Substitutions in a minibinder against a manganese transport regulator

The target was the manganese transport regulator from the Terrabacteria group.

Target sequence: MSADADPLITPAMRDYLKAIYRLGRTGEPVATQHLAESLSVSPPSVTSMAKRLDVLGLVRHARYHGVALTPAGELVALRAIRRCRLIERYLVETLGYASEEVHAEAQRLEHHVSEELAARIAAALGLRAVTSGGGASVASTGTGGAGAEER

Starting binder sequence: MSKKEYTDEQLEELVQDFIDIYLPGPPVGSPEFKEFVKNDEALERFIREYFLERYGDPELVERAKKVLKRLA

Modelled complex:
């Protein structure tokens, strides 16, 4: 089953996975201290979250070796990064936001955008729906970009 | 040695999302994207500049190239 839209993966977990993706490269572990600084949370909070993500199979966490994404974790991270990028594009291209304002606005919005709104944003940009598999109806796009497994 | 084991399905998803994030142009899945990826020069440049730089694994990169050609 696809790793996108799993209800066990919380918004906070997605924030962690995105941070691990951005701070690390090619499976390199990210130190828990770097994650704590990046996310503005305590090191014990990072350790607690890393253990939960490890149980879910989304990272590998070893004491003193840091945190690295698994293949499944990479997919979740990229999907979450893509979602944020699409919100940014929508704000700029459709609503006229300035490029220097858009990151902060997208960050405020991303966890409050419903799966349906995310799908409609993707459709408005001409993209496949990525979050709920069938959230973008054929009627809303008219192009056949109405959901996950069209191809 | 391979450090990451992606299934073909996982790799297809990863590649599509990666393109949507990093390729400035038509989104993956659009008709415009399908015309864009038929341009082998653009695809090879994207793979070399972005995908290889991120992943650094020649075997994974070759699998990703095959995915991209199938998406065309």
């Amino acid at each position: 089953m696809s790793a996108d839209a799993d209800p066990l993966i919380t918004p906070a977990m997605r924030d962690y996975l995105k941070a691990i993706y951005r701070l690390g490269r090619t499976g390199e572990p990210v130190a828990t201290q770097h994650l704590a600084e990046s996310l503005s949370v305590s090191p014990p909070s990072v350790t607690s979250m890393a253990k939960r993500l490890d149980v879910l199979g989304l990272v590998r966490h070893a004491r003193y070796h840091g945190v690295a994404l698994t293949p499944a974790g990479e997919l979740v991270a990229l999907r979450a990064i893509r979602r944020c990028r699409l919100i940014e594009r929508y704000l700029v291209e459709t609503l006229g936001y300035a490029s220097e304002e858009v990151h902060a606005e997208a960050q405020r919005l991303e966890h409050h955008v419903s799966e349906e709104l995310a799908a409609r944003i993707a459709a408005a940009l001409g993209l496949r729906a990525v979050t709920s598999g069938g959230g973008a109806s054929v009627a809303s796009t008219g192009t056949g970009g109405a959901g996950a497994e069209e191809r | 040695m391979s450090k990451k084991e992606y299934t073909d399905e996982q790799l297809e998803e990863l590649v599509q999302d990666f393109i949507d994030i990093y390729l400035p142009g038509p989104p993956v899945g659009s008709p415009e994207f399908k015309e864009f990826v038929k341009n082998d020069e653009a695809l090879e440049r994207f793979i070399r500049e972005y995908f290889l730089e991120r992943y650094g694994d020649p075997e994974l990169v070759e699998r990703a190239k095959k995915v991209l050609k199938r998406l065309a």

All structures and binding effects described here were computational predictions, not measurements.

1. The first mutant of the binder was E13Q/R54N. Glu13, in helix 1, lay against target Leu75. Arg54, in helix 3, formed a salt bridge with target Glu74, rested on Tyr21 and hydrogen-bonded to Tyr21, Gly24 and Thr26. Predicted affinity fell sharply relative to the starting design, and no reliable pose emerged. Asparagine is short and uncharged, so it probably could not sustain the arginine's network.

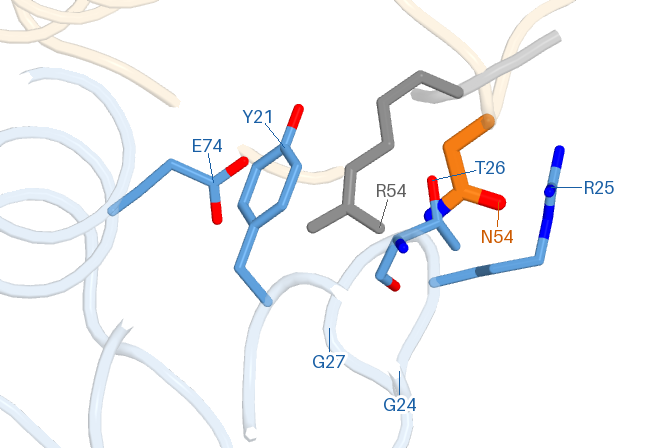
R54N overlaid on the earlier pose near target Tyr21 and Glu74, with the old side chain gray, the new one orange and target residues blue. Here and below, any dashes link polar atoms that lie close in one sampled model; a bond that most other predictions lack is treated as absent in the text.

2. F18H/D20S/I21V altered helix 1, where Phe18 grazed target Tyr21 and Leu78, Asp20 paired with target Arg82, and Ile21 nestled against target Leu78, Ile81 and Arg82. The mutant was predicted to be strongly destabilizing for binding, and its placement was uncertain. Removing a charge pair while shrinking a hydrophobic contact may have been responsible.

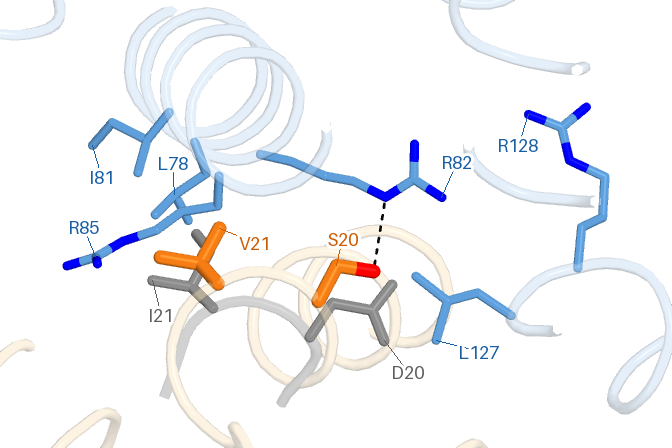
I21V and D20S beside target Leu78, Ile81 and Arg82.

3. E5Q/E13N/E53N neutralized Glu5, which brushed target Pro71, Glu13, which met target Leu75, and Glu53, which formed a salt bridge with target Arg25. The change greatly hurt predicted binding and left no trustworthy pose. Losing negative charge plausibly weakened attraction to this arginine-rich surface.

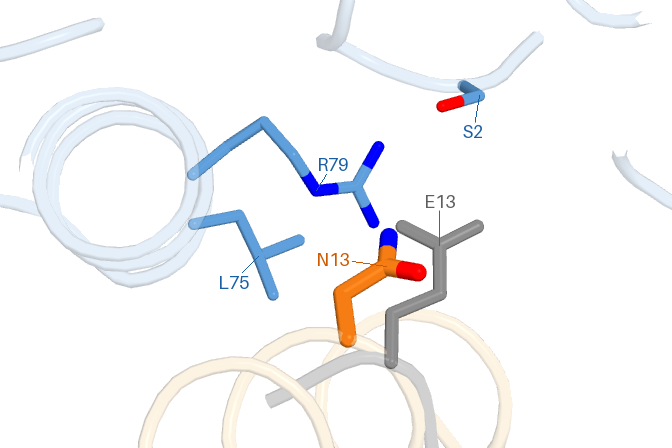
E13N overlaid on the earlier pose near target Leu75 and Arg79.

4. Q10S/R54V replaced Gln10, which rested on target Leu75, and Arg54, the partner of target Tyr21 and Glu74. The modelled complex formed far less readily, with no dependable geometry. Valine cannot make the arginine's side-chain hydrogen bonds, and serine may have been too small to cover the leucine.

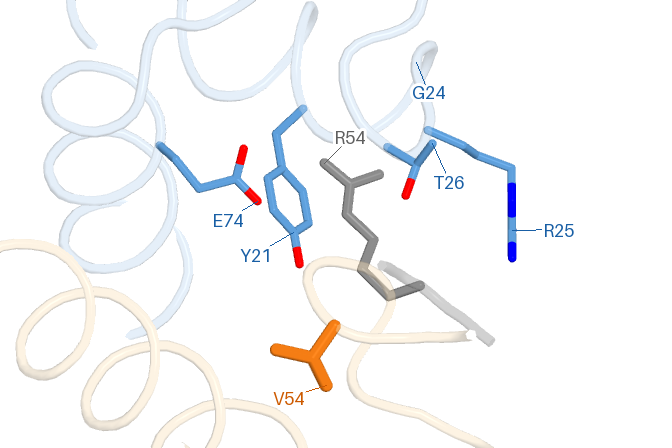
R54V overlaid on the earlier pose near target Tyr21 and Glu74.

5. E53H/R54W exchanged the neighboring helix 3 residues that paired with target Arg25 and Glu74, respectively. Predicted affinity decreased steeply, and the binder could not be placed with confidence. Aromatic bulk apparently did not make up for the missing charges.

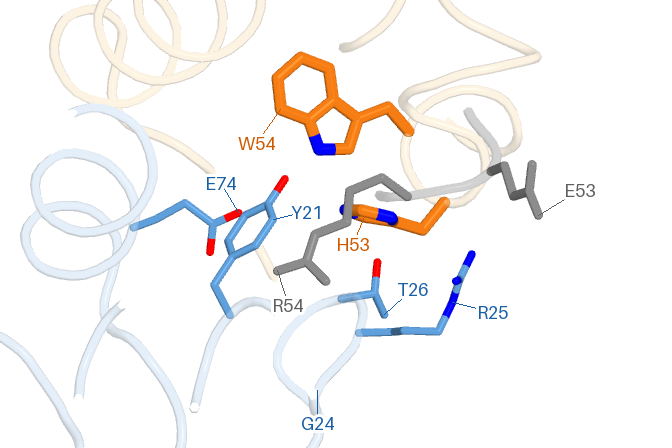
R54W and E53H overlaid on the earlier pose near target Tyr21, Arg25 and Glu74.

6. F18S/I21R changed Phe18, at the edge of the interface, and Ile21, which sat against target Leu78, Ile81 and Arg82. Expected affinity was much lower than that of the working design, and the pose was unresolved. The new arginine would have brought positive charge to a hydrophobic patch bordered by target arginines, a likely mismatch.

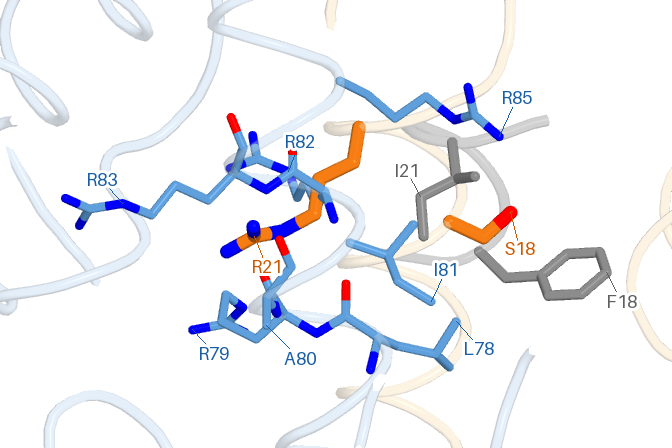
I21R and F18S overlaid on the earlier pose near target Leu78, Ile81 and Arg82.

7. Y22L/E53D replaced Tyr22, in faint contact with target Tyr21, and shortened Glu53, the partner of target Arg25. The pair was predicted to destabilize binding severely and gave no credible pose. The original contacts did not readily explain so large an effect, since the charge was kept and the tyrosine was peripheral.

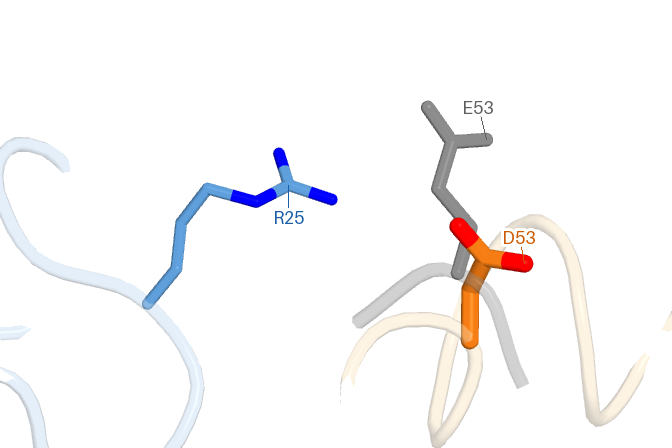
E53D overlaid on the earlier pose near target Arg25.

8. Q10E/D20F altered Gln10, on target Leu75, and Asp20, salt-bridged to target Arg82. The change hurt predicted binding. Glu10 still met Leu75, while Phe20 spread over target Arg82, Arg85, Leu86, Arg89 and Leu127, its backbone hydrogen-bonding to Arg89. However, the binder shifted, and its Asp17 lost contact with target Arg79. The added packing seemingly did not repay the lost salt bridges.

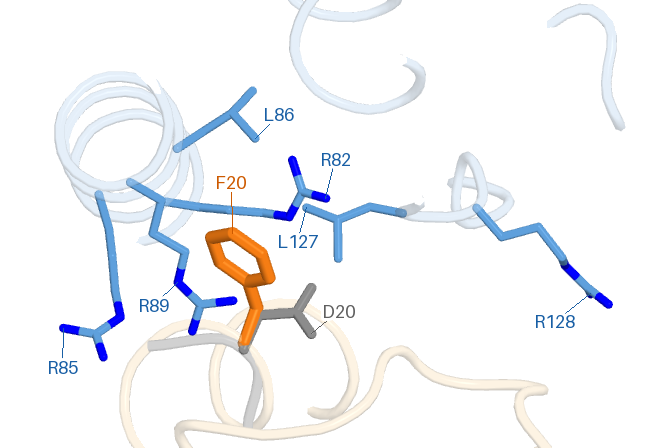
D20F among target Arg82, Arg85, Leu86, Arg89 and Leu127.

9. K4R/R54A changed Lys4, in the N-terminal loop, and Arg54, both salt-bridged to target Glu74. The complex was predicted to form much less readily, and no convincing arrangement was found. Position 4 kept its charge, which pointed to the truncation at 54. Every Arg54 replacement had fared similarly, although none was tested alone.

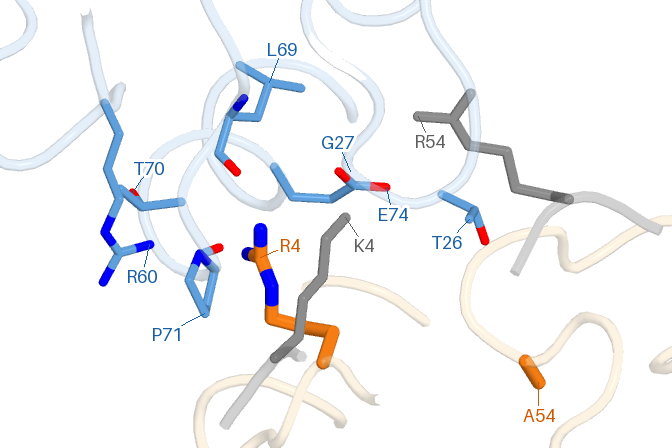
K4R and R54A overlaid on the earlier pose near target Thr26, Pro71 and Glu74.

10. K4N/Q10E/G29V replaced Lys4, paired with target Glu74, Gln10, on target Leu75, and Gly29, a loop residue without a steady target contact. Computed affinity dropped heavily, and the pose was uncertain. Removing a positive charge and adding a negative one near Glu74 may have been unfavorable, and valine may have strained the loop.

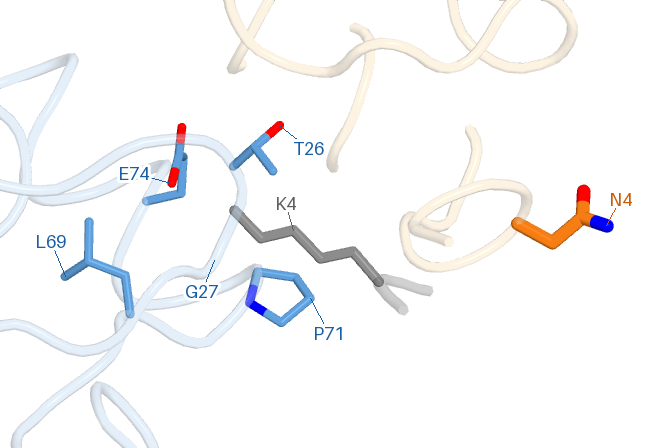
K4N overlaid on the earlier pose near target Leu69, Pro71 and Glu74.

11. D17Y/R48K replaced Asp17, which formed salt bridges with target Arg79, Arg82 and Arg128, and Arg48, which had no lasting target contact. Predicted affinity improved, and this mutant became the working design. Tyr17 lay against target Leu75, Leu78, Arg79, Arg82 and Val130 and hydrogen-bonded to Arg79. The pose moved, breaking the backbone hydrogen bond from binder Arg54 to target Thr26. As Lys48 stayed off the interface, the likelier cause was the tyrosine, whose ring could cover both leucines and arginine stems while its hydroxyl offered a polar partner.

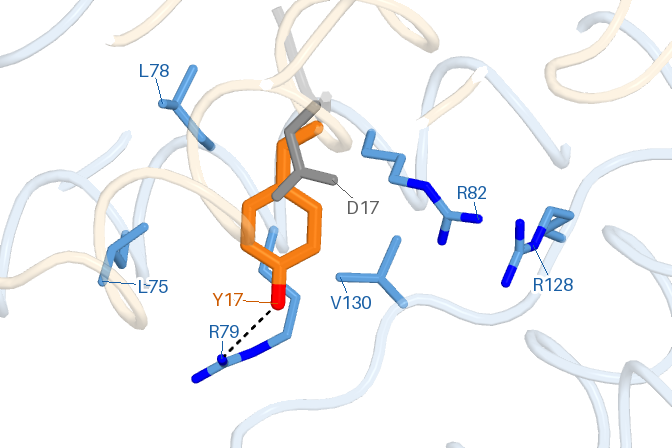
D17Y among target Leu75, Leu78, Arg79, Arg82 and Val130.

12. Q10L/L14M/A72Q changed Gln10 and Leu14, which now touched target Leu75 and Leu78, respectively, and the binder's terminal Ala72, which had no steady contact. The combination was predicted to destabilize binding. Leu10 reached target Pro71 as well as Leu75, Met14 stayed on Leu78, and Gln72 remained free. In the shifted pose, binder Glu13, Gln16 and Asp20 gained contacts with target Leu75, Thr131 and Leu127, respectively. These additions did not explain the decline.

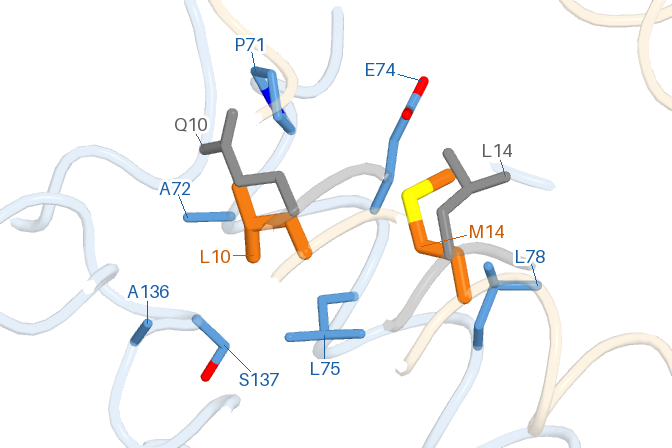
Q10L and L14M beside target Pro71, Leu75 and Leu78.

13. Y6F/E13H altered Tyr6, a loop residue that rested on target Pro71 and hydrogen-bonded to Glu74, and Glu13, which now lay against target Thr131 and Ser132. The change was about neutral for predicted binding and was not kept. Phe6 lost the hydrogen bond but packed against both Pro71 and Glu74, whereas His13 only skimmed target Leu75 and Val130. With a shift in pose, binder Leu14 reached target Leu75 and Tyr17 hydrogen-bonded to target Asp4. Gains and losses may have cancelled.

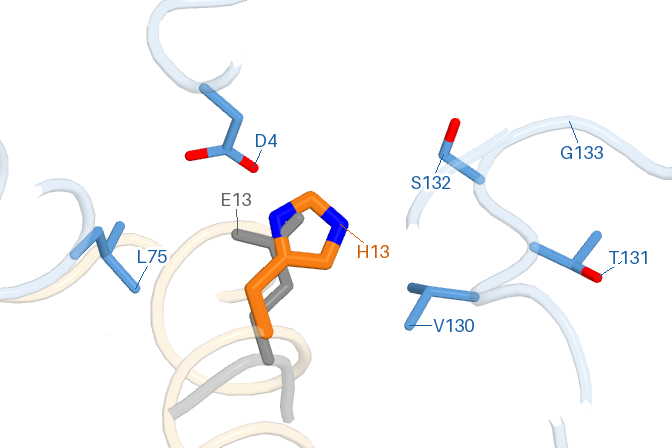
E13H near target Leu75, Val130, Thr131 and Ser132.

14. Q10W/A72W placed tryptophans at Gln10, on target Leu75, and at the binder's noncontacting Ala72. The modelled complex formed less readily. Trp10 covered target Pro71 and Leu75 and hydrogen-bonded to the Pro71 backbone, while Trp72 found no stable partner. The binder moved, bringing its Glu13 onto Leu75 but breaking the bond between its Tyr6 and target Glu74. The large ring may have disturbed the neighboring fit.

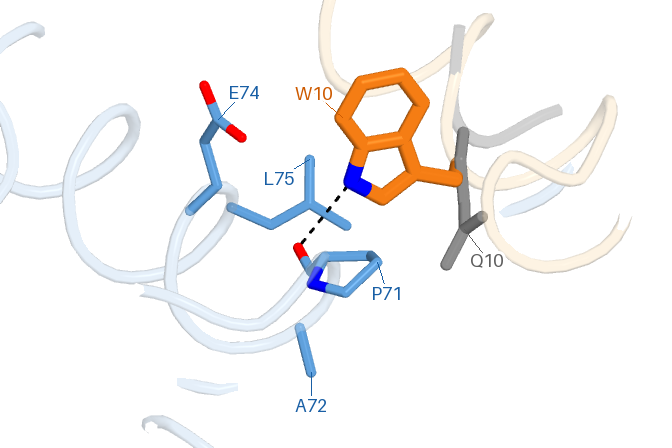
Q10W beside target Pro71, Glu74 and Leu75.

15. Y6F/P26Y/E53R changed Tyr6, in contact with target Pro71 and Glu74, Pro26, a loop residue with no steady contact, and Glu53, which by now only grazed target Thr26. Predicted affinity increased greatly, and the mutant became the working design. Phe6 lay on Pro71 and Glu74, Tyr26 stayed off the target, and Arg53 remained marginal. The pose shifted, so that binder Leu14 met target Leu75, Phe18 settled on target Leu78, and Gln16 hydrogen-bonded to the target Thr131 backbone. Better seating of helix 1 was a possible reason, but Y6F had also appeared in a neutral mutant, and no single substitution could be credited.

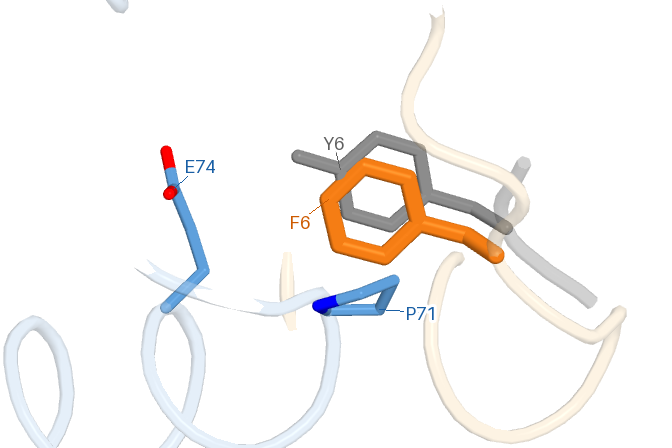
Y6F beside target Pro71 and Glu74.

16. F18N/I47V replaced Phe18, now resting on target Leu78, and Ile47, a helix 3 residue with no steady target contact. Expected affinity improved over the working design, and both substitutions were kept. Asn18 made only glancing contact with target Tyr21 and Leu78, and Val47 stayed off the interface, so the contacts did not account for the gain. The ring at 18 was apparently dispensable here, suggesting that the losses in mutants 2 and 6 owed more to their other substitutions.

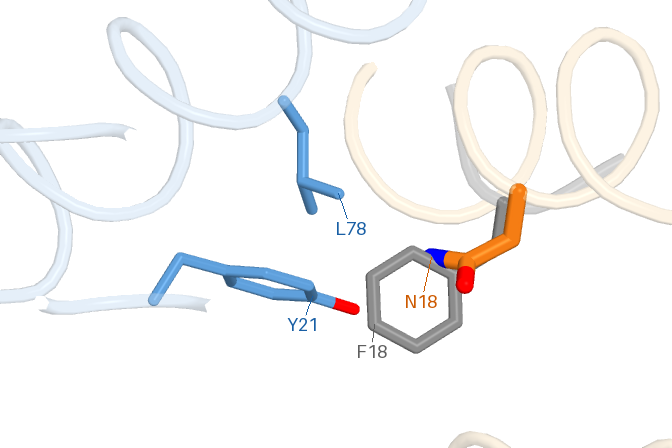
F18N near target Tyr21 and Leu78.

The best design overall was mutant 16, which carried Y6F/D17Y/F18N/P26Y/I47V/R48K/E53R. It was predicted to bind far better than the starting design, with a confidently modelled interface.

Final binder sequence: MSKKEFTDEQLEELVQYNIDIYLPGYPVGSPEFKEFVKNDEALERFVKEYFLRRYGDPELVERAKKVLKRLA

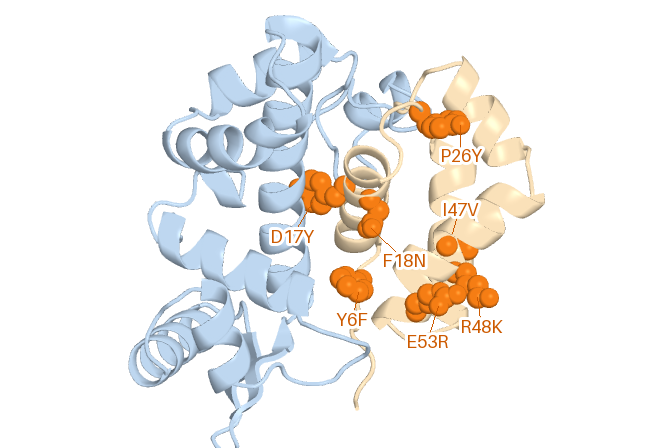
The whole final complex, with the target pale blue, the binder pale orange and side chains differing from the start shown as orange spheres.

Overall, the predictions favored a binder whose helix 1 covered the target's Leu75, Leu78 and Ile81 and the adjacent arginines. Binder Leu14 and Ile21 supplied aliphatic packing, and tyrosine at 17 combined broad coverage with a hydrogen bond to target Arg79. Aspartate at 20 paired with target Arg82, while Glu13 and Gln16 met the target loop from Val130 to Ser132. Nearby, the models favored a long, positive arginine at binder position 54, spanning target Tyr21 and Glu74. Binder Lys4, Tyr55 and an aromatic ring at 6 also gathered around Glu74. Positions 18 and 53 accepted quite different side chains once Tyr17 was present.

The predictions disfavored mutants that replaced binder Arg54, removed the charge at 4 or 20, shrank or charged Ile21, or exchanged Gln10 for a smaller, acidic or hydrophobic residue. Because substitutions always came in combination, these preferences remained inferences. Extra contacts alone were a poor guide, since several mutants gained them while losing predicted affinity.